# Design review: a nanobody against a heme-binding protein

The target is a heme-binding protein from Paenibacillus montanisoli.

Target sequence: MSLTLAKHLLAASVHKAVLMGLRCDIAIADEGGNMVAFYRMDQARAGDIEVSQNKAWSSVALKMPTSVIAQMAQPGGDAYGINTTNNGRVVILGGGIPLRSRNKVIGGVGVSGGTSAQDAEVADAAVQAFHYLASHAT

Starting nanobody, numbered sequentially along the chain: EVQLVESGGGVVQPGGSLRLSCVASRITVSRKYMAWYRQTPGNQRDWLATITEDGGTNYADSVKGRFTVSRDNAKNTVYLQMNSLRPEDTALYYCRDLTGVYWGQGTLVTVSS

Folding the sequences together gives this model.
């Protein structure tokens, strides 16, 4: 994950959020779950800052979308209670998506500011941009 | 716009088989967690099976051993092979992109004795 790539992904998610009428916090993490870049849209809630960063981290750390983690964390699910591990850092809300290259997680995107479904849509815009750029980088 | 279009539903006798298809547009299924759900009237949608980006599969206990999820990356299509069908498998079957949280419109499966 480079800063240049992270900035392109952030721009894609910001554009999607604007089209949806949302004010989001958007985070890009590397393969270690470390923050590379972060955008706070004007008037995005401060409470969503850490949530967006933890969604990016959670998607990298668990190698799956936070929407999938949320499904597994329902009562009776195999991951019920996972949000109490890692000092409560695991987010069980949609909006975190791992970025894969050649079947390897190389980073993650995390979005917070709307509903969990809306956050996942904004995050998916970054994922689409990532795959577009990868397919045209030859 | 992302579209997921399910097909292959129909009427089948108990013990029969069907293969459902989900053709995706504007996403690449091999880059997504893709899933199958079903819904009976008056109930929530129940998760059945997931296929991961690397091709790993997972199943609900109610269908394990009878249903198989797979994909054809060249056709951008996800499949659900349903064997040993029972009357309780009668439902509307949905394809879902779990990563982007998109749903298809559903295809009806009726298992009649």

All structures and binding effects described here are computed rather than measured.

## Step 1: V29I, K32N, G55D and G100F

This variant is predicted to engage the target less strongly than the starting design, which remains the template. In the template, K32 in CDR1 forms a salt bridge with target D124, and G100 in CDR3 grazes target E121 and D124. Binder V29 and G55 make no steady contact. The variant cannot be placed reliably on the target. Losing the positive charge opposite target D124 is a plausible cause, but none of the mutations is tested alone.

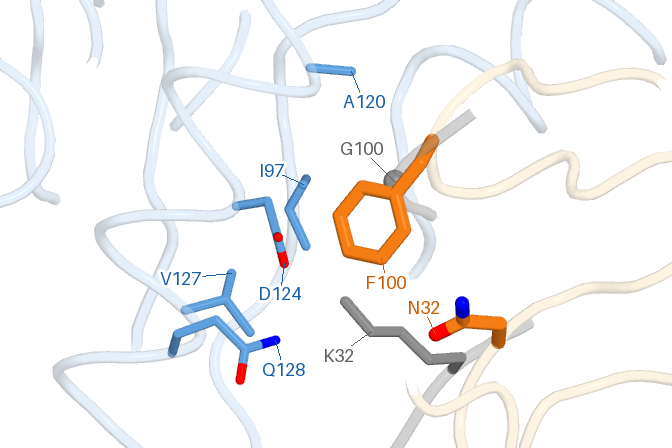
Binder G100F and K32N, with old side chains in gray, new ones in orange, and target I97, A120, D124, V127 and Q128 in blue. In every panel, a dashed line is a polar contact in that particular model; some don't hold up in repeat predictions, and the text doesn't count them.

## Step 2: Y33I and L98S

In the model, Y33I with L98S disfavors binding, and the template stands. Y33 in CDR1 lies against a hydrophobic patch of target M64, P65 and V68. L98 in CDR3 also meets target V68 and makes a backbone hydrogen bond to target S67. The new contacts are uncertain, but the smaller isoleucine and polar serine probably cover the patch less well.

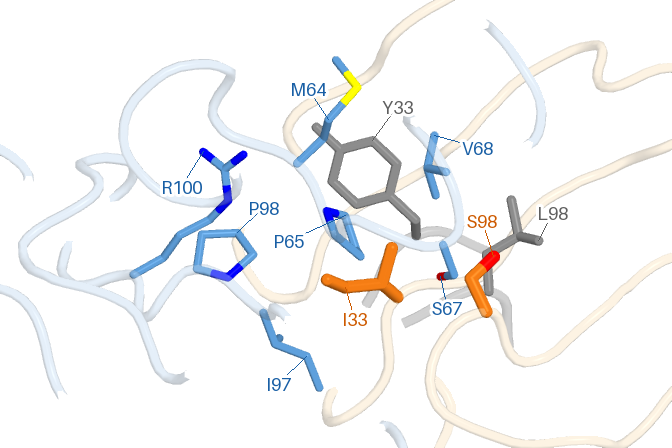
Binder Y33I and L98S, with target residues including M64, P65, S67 and V68.

## Step 3: R31M and Y102K

The predicted call for this pair is reduced binding, so neither is kept. R31 in CDR1 rests against target H131, while Y102 in CDR3 only brushes target E121 and D124. A lysine might seem suited to those acidic residues, yet the variant finds no dependable pose. The contacts do not show which mutation is responsible.

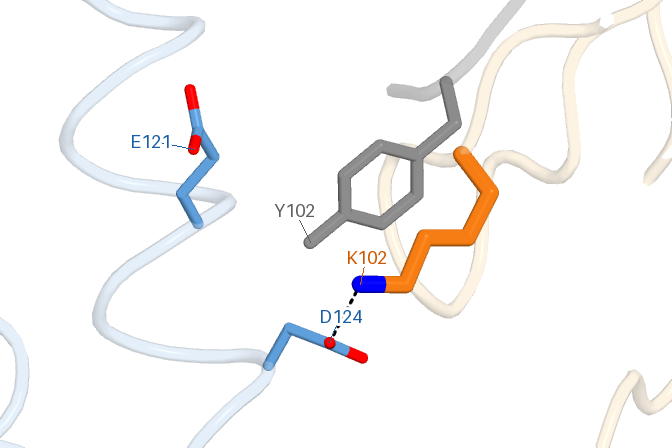
Binder Y102K, with target E121 and D124.

## Step 4: R31V, Y33G, L98M and G100N

Together, these mutations appear detrimental to predicted binding and are dropped. They alter the binder side chains that meet target H131 and the hydrophobic patch, and add a side chain near target E121 and D124. No clear binding mode emerges. Y33G is a natural suspect because it removes the whole ring from the patch, though the other mutations may contribute.

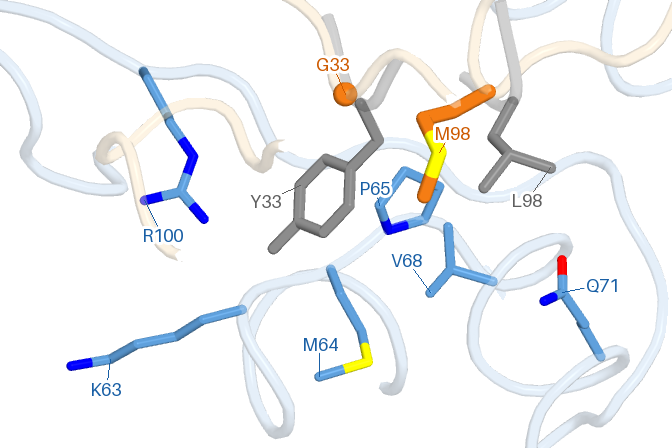
Binder L98M and Y33G laid onto the template's pose, with target residues including M64, P65, V68 and Q71.

## Step 5: Y33S and G100Y

Introduced into the template, Y33S and G100Y produce a computed loss in binding and are not retained. The variant's placement is unresolved. Serine is probably too small to replace the ring against target M64, P65 and V68. Tyrosine at binder position 100 may also crowd the interface or restrict a loop shape that glycine allows.

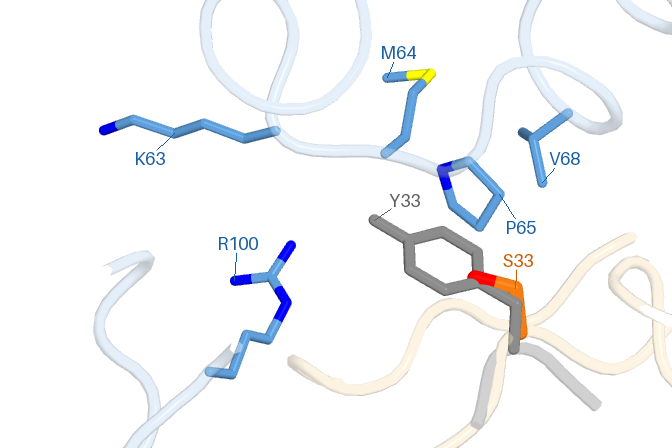
Binder Y33S, with target K63, M64, P65, V68 and R100.

## Step 6: E53Y and D54T

This variant is expected to engage the target less strongly than the template, which is still the starting design. In CDR2, E53 lies against target R100 and forms a salt bridge with it, while D54 just reaches target N103. The mutations remove both negative charges and add a bulky ring. Either change could matter, and there is no trustworthy pose to tell them apart.

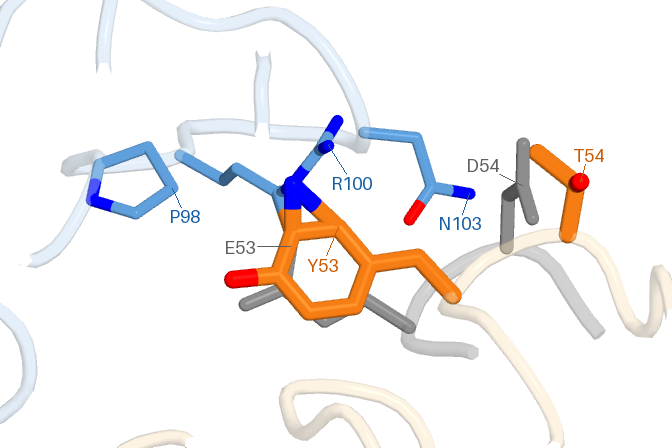
Binder E53Y and D54T, with target P98, R100 and N103.

## Step 7: K32R and T50N

K32R with T50N strongly favors binding in the model, and this variant becomes the template. Binder R32 keeps the salt bridge that lysine made with target D124. Position 50 in CDR2 has no steady target contact before or after. Elsewhere, binder Y102 now settles against target D124.

Arginine's flat, charged end can offer a carboxylate paired hydrogen bonds, which may steady the bridge. N50 could instead act through the binder's own structure, so the gain belongs to the pair.

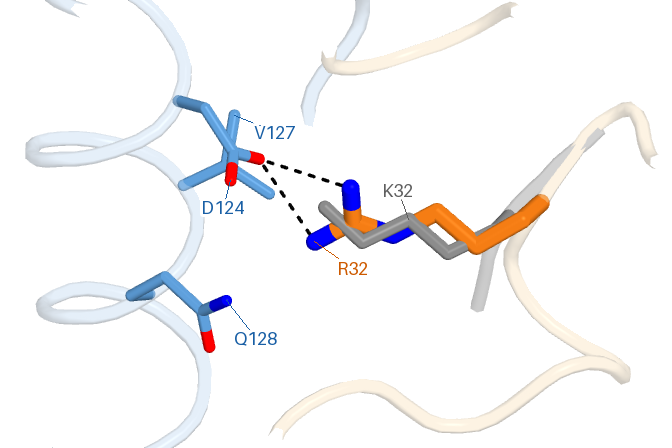
Binder K32R, with target D124, V127 and Q128.

## Step 8: Y33W and L98Y

The prediction for this pair is sharply reduced binding, so the step 7 template stays. Binder Y33 and L98 both touch target V68, and both mutations add bulk. Two larger side chains may compete for room on the same patch, although the modelled complex is too uncertain to show a clash.

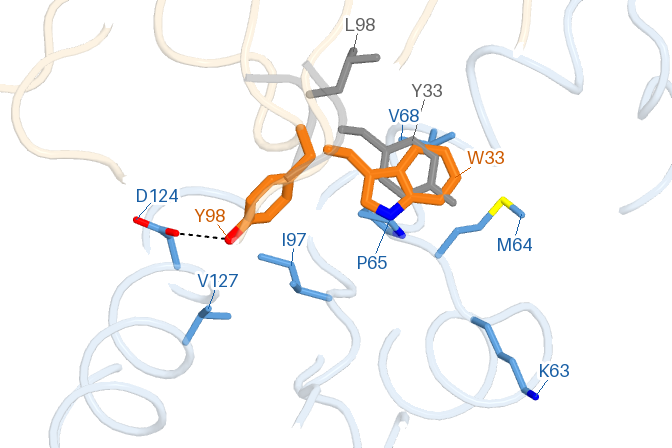
Binder Y33W and L98Y, with target residues including M64, P65, V68 and I97.

## Step 9: Y33W, T52D, E53Q and G56S

This set appears beneficial to predicted binding, and all four mutations enter the template. Binder W33 covers target M64, P65 and V68 as tyrosine did, with a broader ring system. Binder Q53 stays against target R100 but gives up the salt bridge. CDR2 positions 52 and 56 make no lasting contact in either design.

Tryptophan therefore fits in this setting, which points to L98Y, or its pairing with W33, as the likely trouble in step 8. The salt bridge to target R100 seems dispensable here. No single mutation can be credited with the gain.

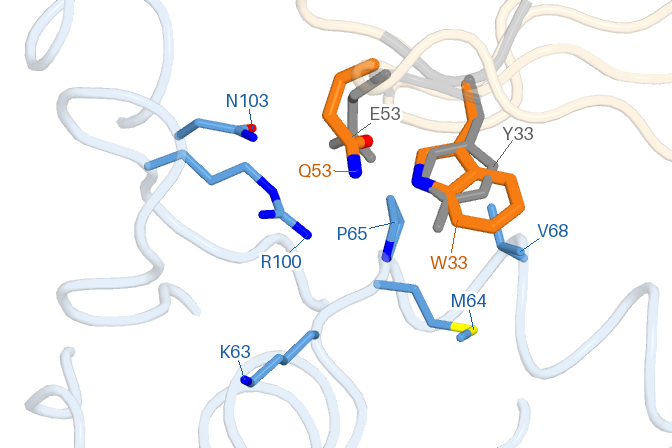
Binder Y33W and E53Q, with target residues including M64, P65, V68 and R100.

## Step 10: W33L and Y102S

Placed in the template, W33L and Y102S produce a large predicted loss in binding and are discarded. In the template, W33 covers the hydrophobic patch, and Y102 now lies against target E121 and D124, with a hydrogen bond to the latter. The variant has no convincing pose. Leucine is hydrophobic but offers less surface, and serine probably cannot reach as far as the tyrosine hydroxyl, so both sites may suffer.

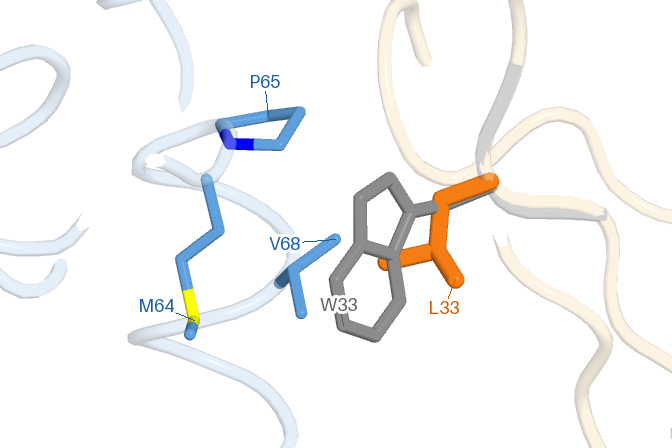
Binder W33L laid onto the template's pose, with target M64, P65 and V68.

## Step 11: R26N and R32N

This variant is modelled to engage the target far less strongly than the template, which is kept. In CDR1, R26 makes a backbone hydrogen bond to target Q128, and R32 pairs with target D124. The variant's contacts cannot be assigned. A backbone bond can often survive a side-chain change, whereas neutral asparagine cannot form a salt bridge. R32N is thus the likelier cause, consistent with step 1.

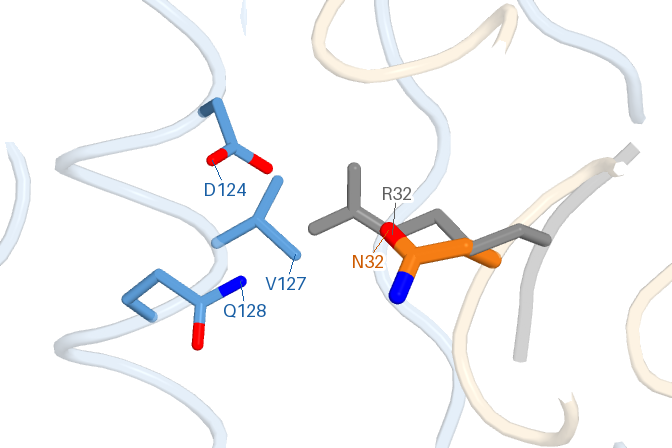
Binder R32N, with target D124, V127 and Q128.

## Step 12: I27F and R31K

Within CDR1, I27F with R31K strongly disfavors computed binding, and neither is carried forward. Binder I27 skims target Q128 and R31 leans on target H131, but neither F27 nor K31 holds a steady contact. Binder Q53 gains a hydrogen bond to target R100, which does not make up the difference. Lysine preserves the charge, so the contact with target H131 may depend on arginine's reach and flat shape.

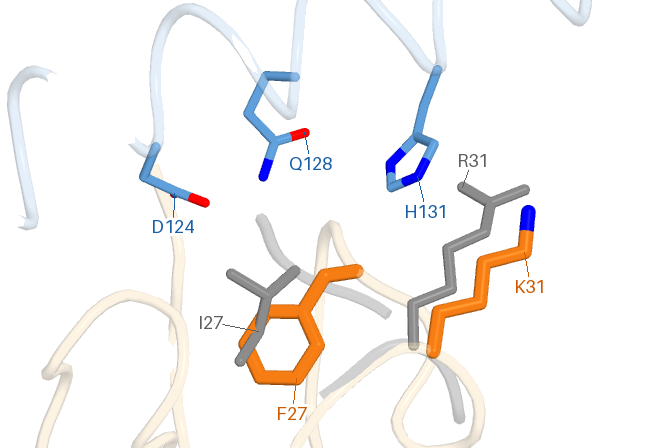
Binder R31K and I27F, with target D124, Q128 and H131.

## Step 13: N50T and L98I

The predicted call here is greatly reduced binding, leaving the template unchanged. Binder I98 keeps the backbone hydrogen bond to target S67 and the contact with V68, and also presses against S67. The restored binder T50 lightly touches target Q71, whereas N50 has no steady partner.

These contacts do not explain the loss. Isoleucine's branching near the backbone might strain CDR3, or reverting position 50 might undo part of the step 7 gain.

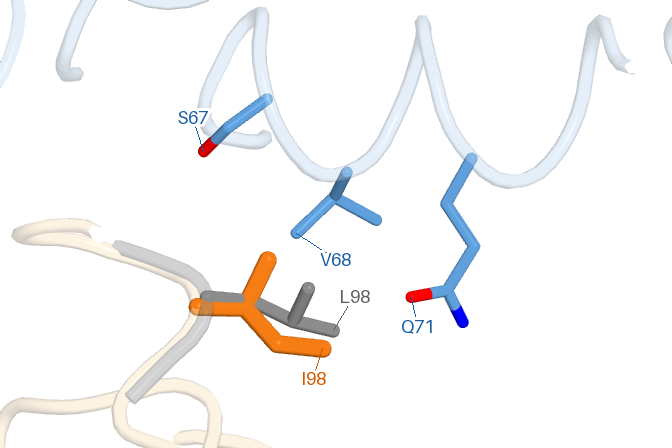
Binder L98I, with target S67, V68 and Q71.

## Step 14: R32N, W33Y, D52T and Q53E

These mutations appear highly detrimental to predicted binding, and the template holds. Binder R32, W33 and Q53 meet target D124, the hydrophobic patch and target R100 respectively, while D52 has no steady contact. The variant lacks a reliable pose.

Three of the mutations restore residues present in the step 7 template, so this variant differs from that design only by R32N and G56S. Suspicion again falls on the lost salt bridge to target D124.

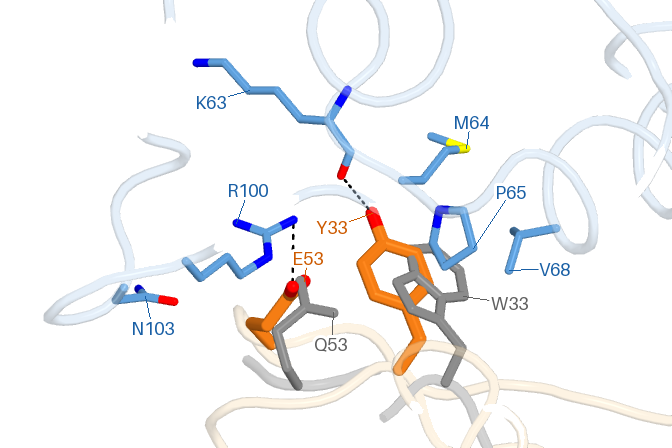
Binder W33Y and Q53E, with target residues including M64, P65, V68 and R100.

## Step 15: R96K and V101S

Introduced into the template, R96K and V101S produce a predicted gain in binding, and both are kept. In CDR3, R96 has a marginal contact with target Q71 that K96 does not maintain. Binder V101 sits against target A117 and A120, while S101 meets only A117. The reduced contact does not account for the gain. A small polar residue may suit the surroundings of target E121, but neither mutation is isolated.

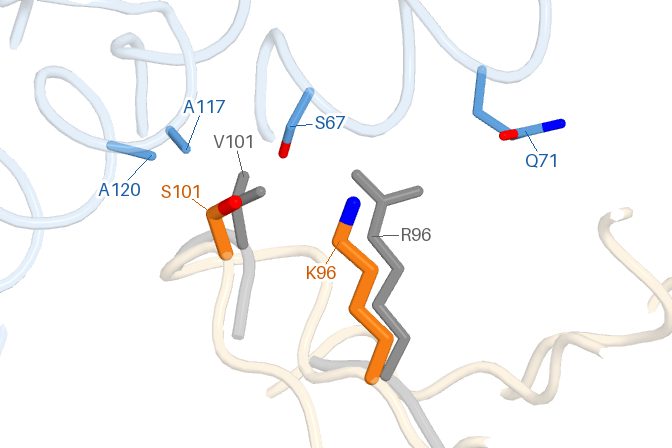
Binder V101S and R96K, with target S67, Q71, A117 and A120.

## The best design

The step 15 variant is the best overall. It carries K32R, Y33W, T50N, T52D, E53Q, G56S, R96K and V101S. It is predicted to bind far better than the starting design, and its interface is modelled with confidence.

Final sequence: EVQLVESGGGVVQPGGSLRLSCVASRITVSRRWMAWYRQTPGNQRDWLANIDQDGSTNYADSVKGRFTVSRDNAKNTVYLQMNSLRPEDTALYYCKDLTGSYWGQGTLVTVSS

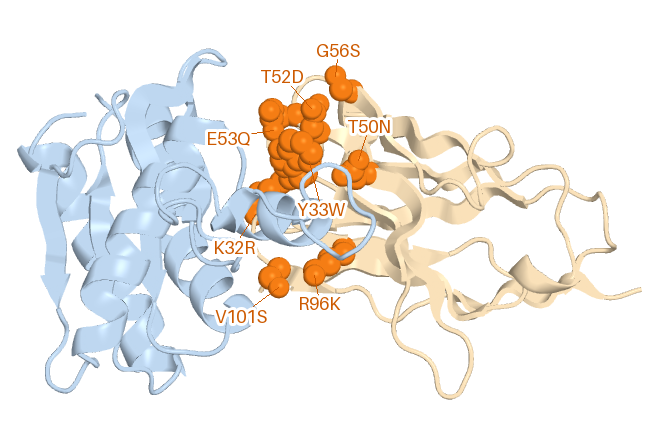
The final complex, with the target in pale blue, the binder in pale orange and side chains that differ from the start as orange spheres.

## What this target wants from a binder

The predictions favor a large aromatic residue at binder position 33, tryptophan in the best design, over target M64, P65 and V68. Binder L98 adjoins it, meeting target V68 and making a backbone hydrogen bond to S67, while binder T99 lies against target P65 and I97.

Along the target helix bearing D124, they favor binder R32 for the salt bridge, Y102 for packing and hydrogen bonding, and R31 against target H131. A small serine suffices at binder position 101, beside target A117.

Elsewhere, neutral binder Q53 is enough against target R100, and binder D54 hydrogen bonds to target N103. Framework Y37 and W47 both meet target Q71, although they, like T99, are never varied.

The predictions argue against asparagine at binder position 32, nonaromatic residues at 33, and replacing R31, L98, G100 or Y102. Even the conservative R31K and L98I occur in variants with large predicted losses. Every step combines mutations, so these preferences are inferred from recurring patterns and are firmest where several variants agree.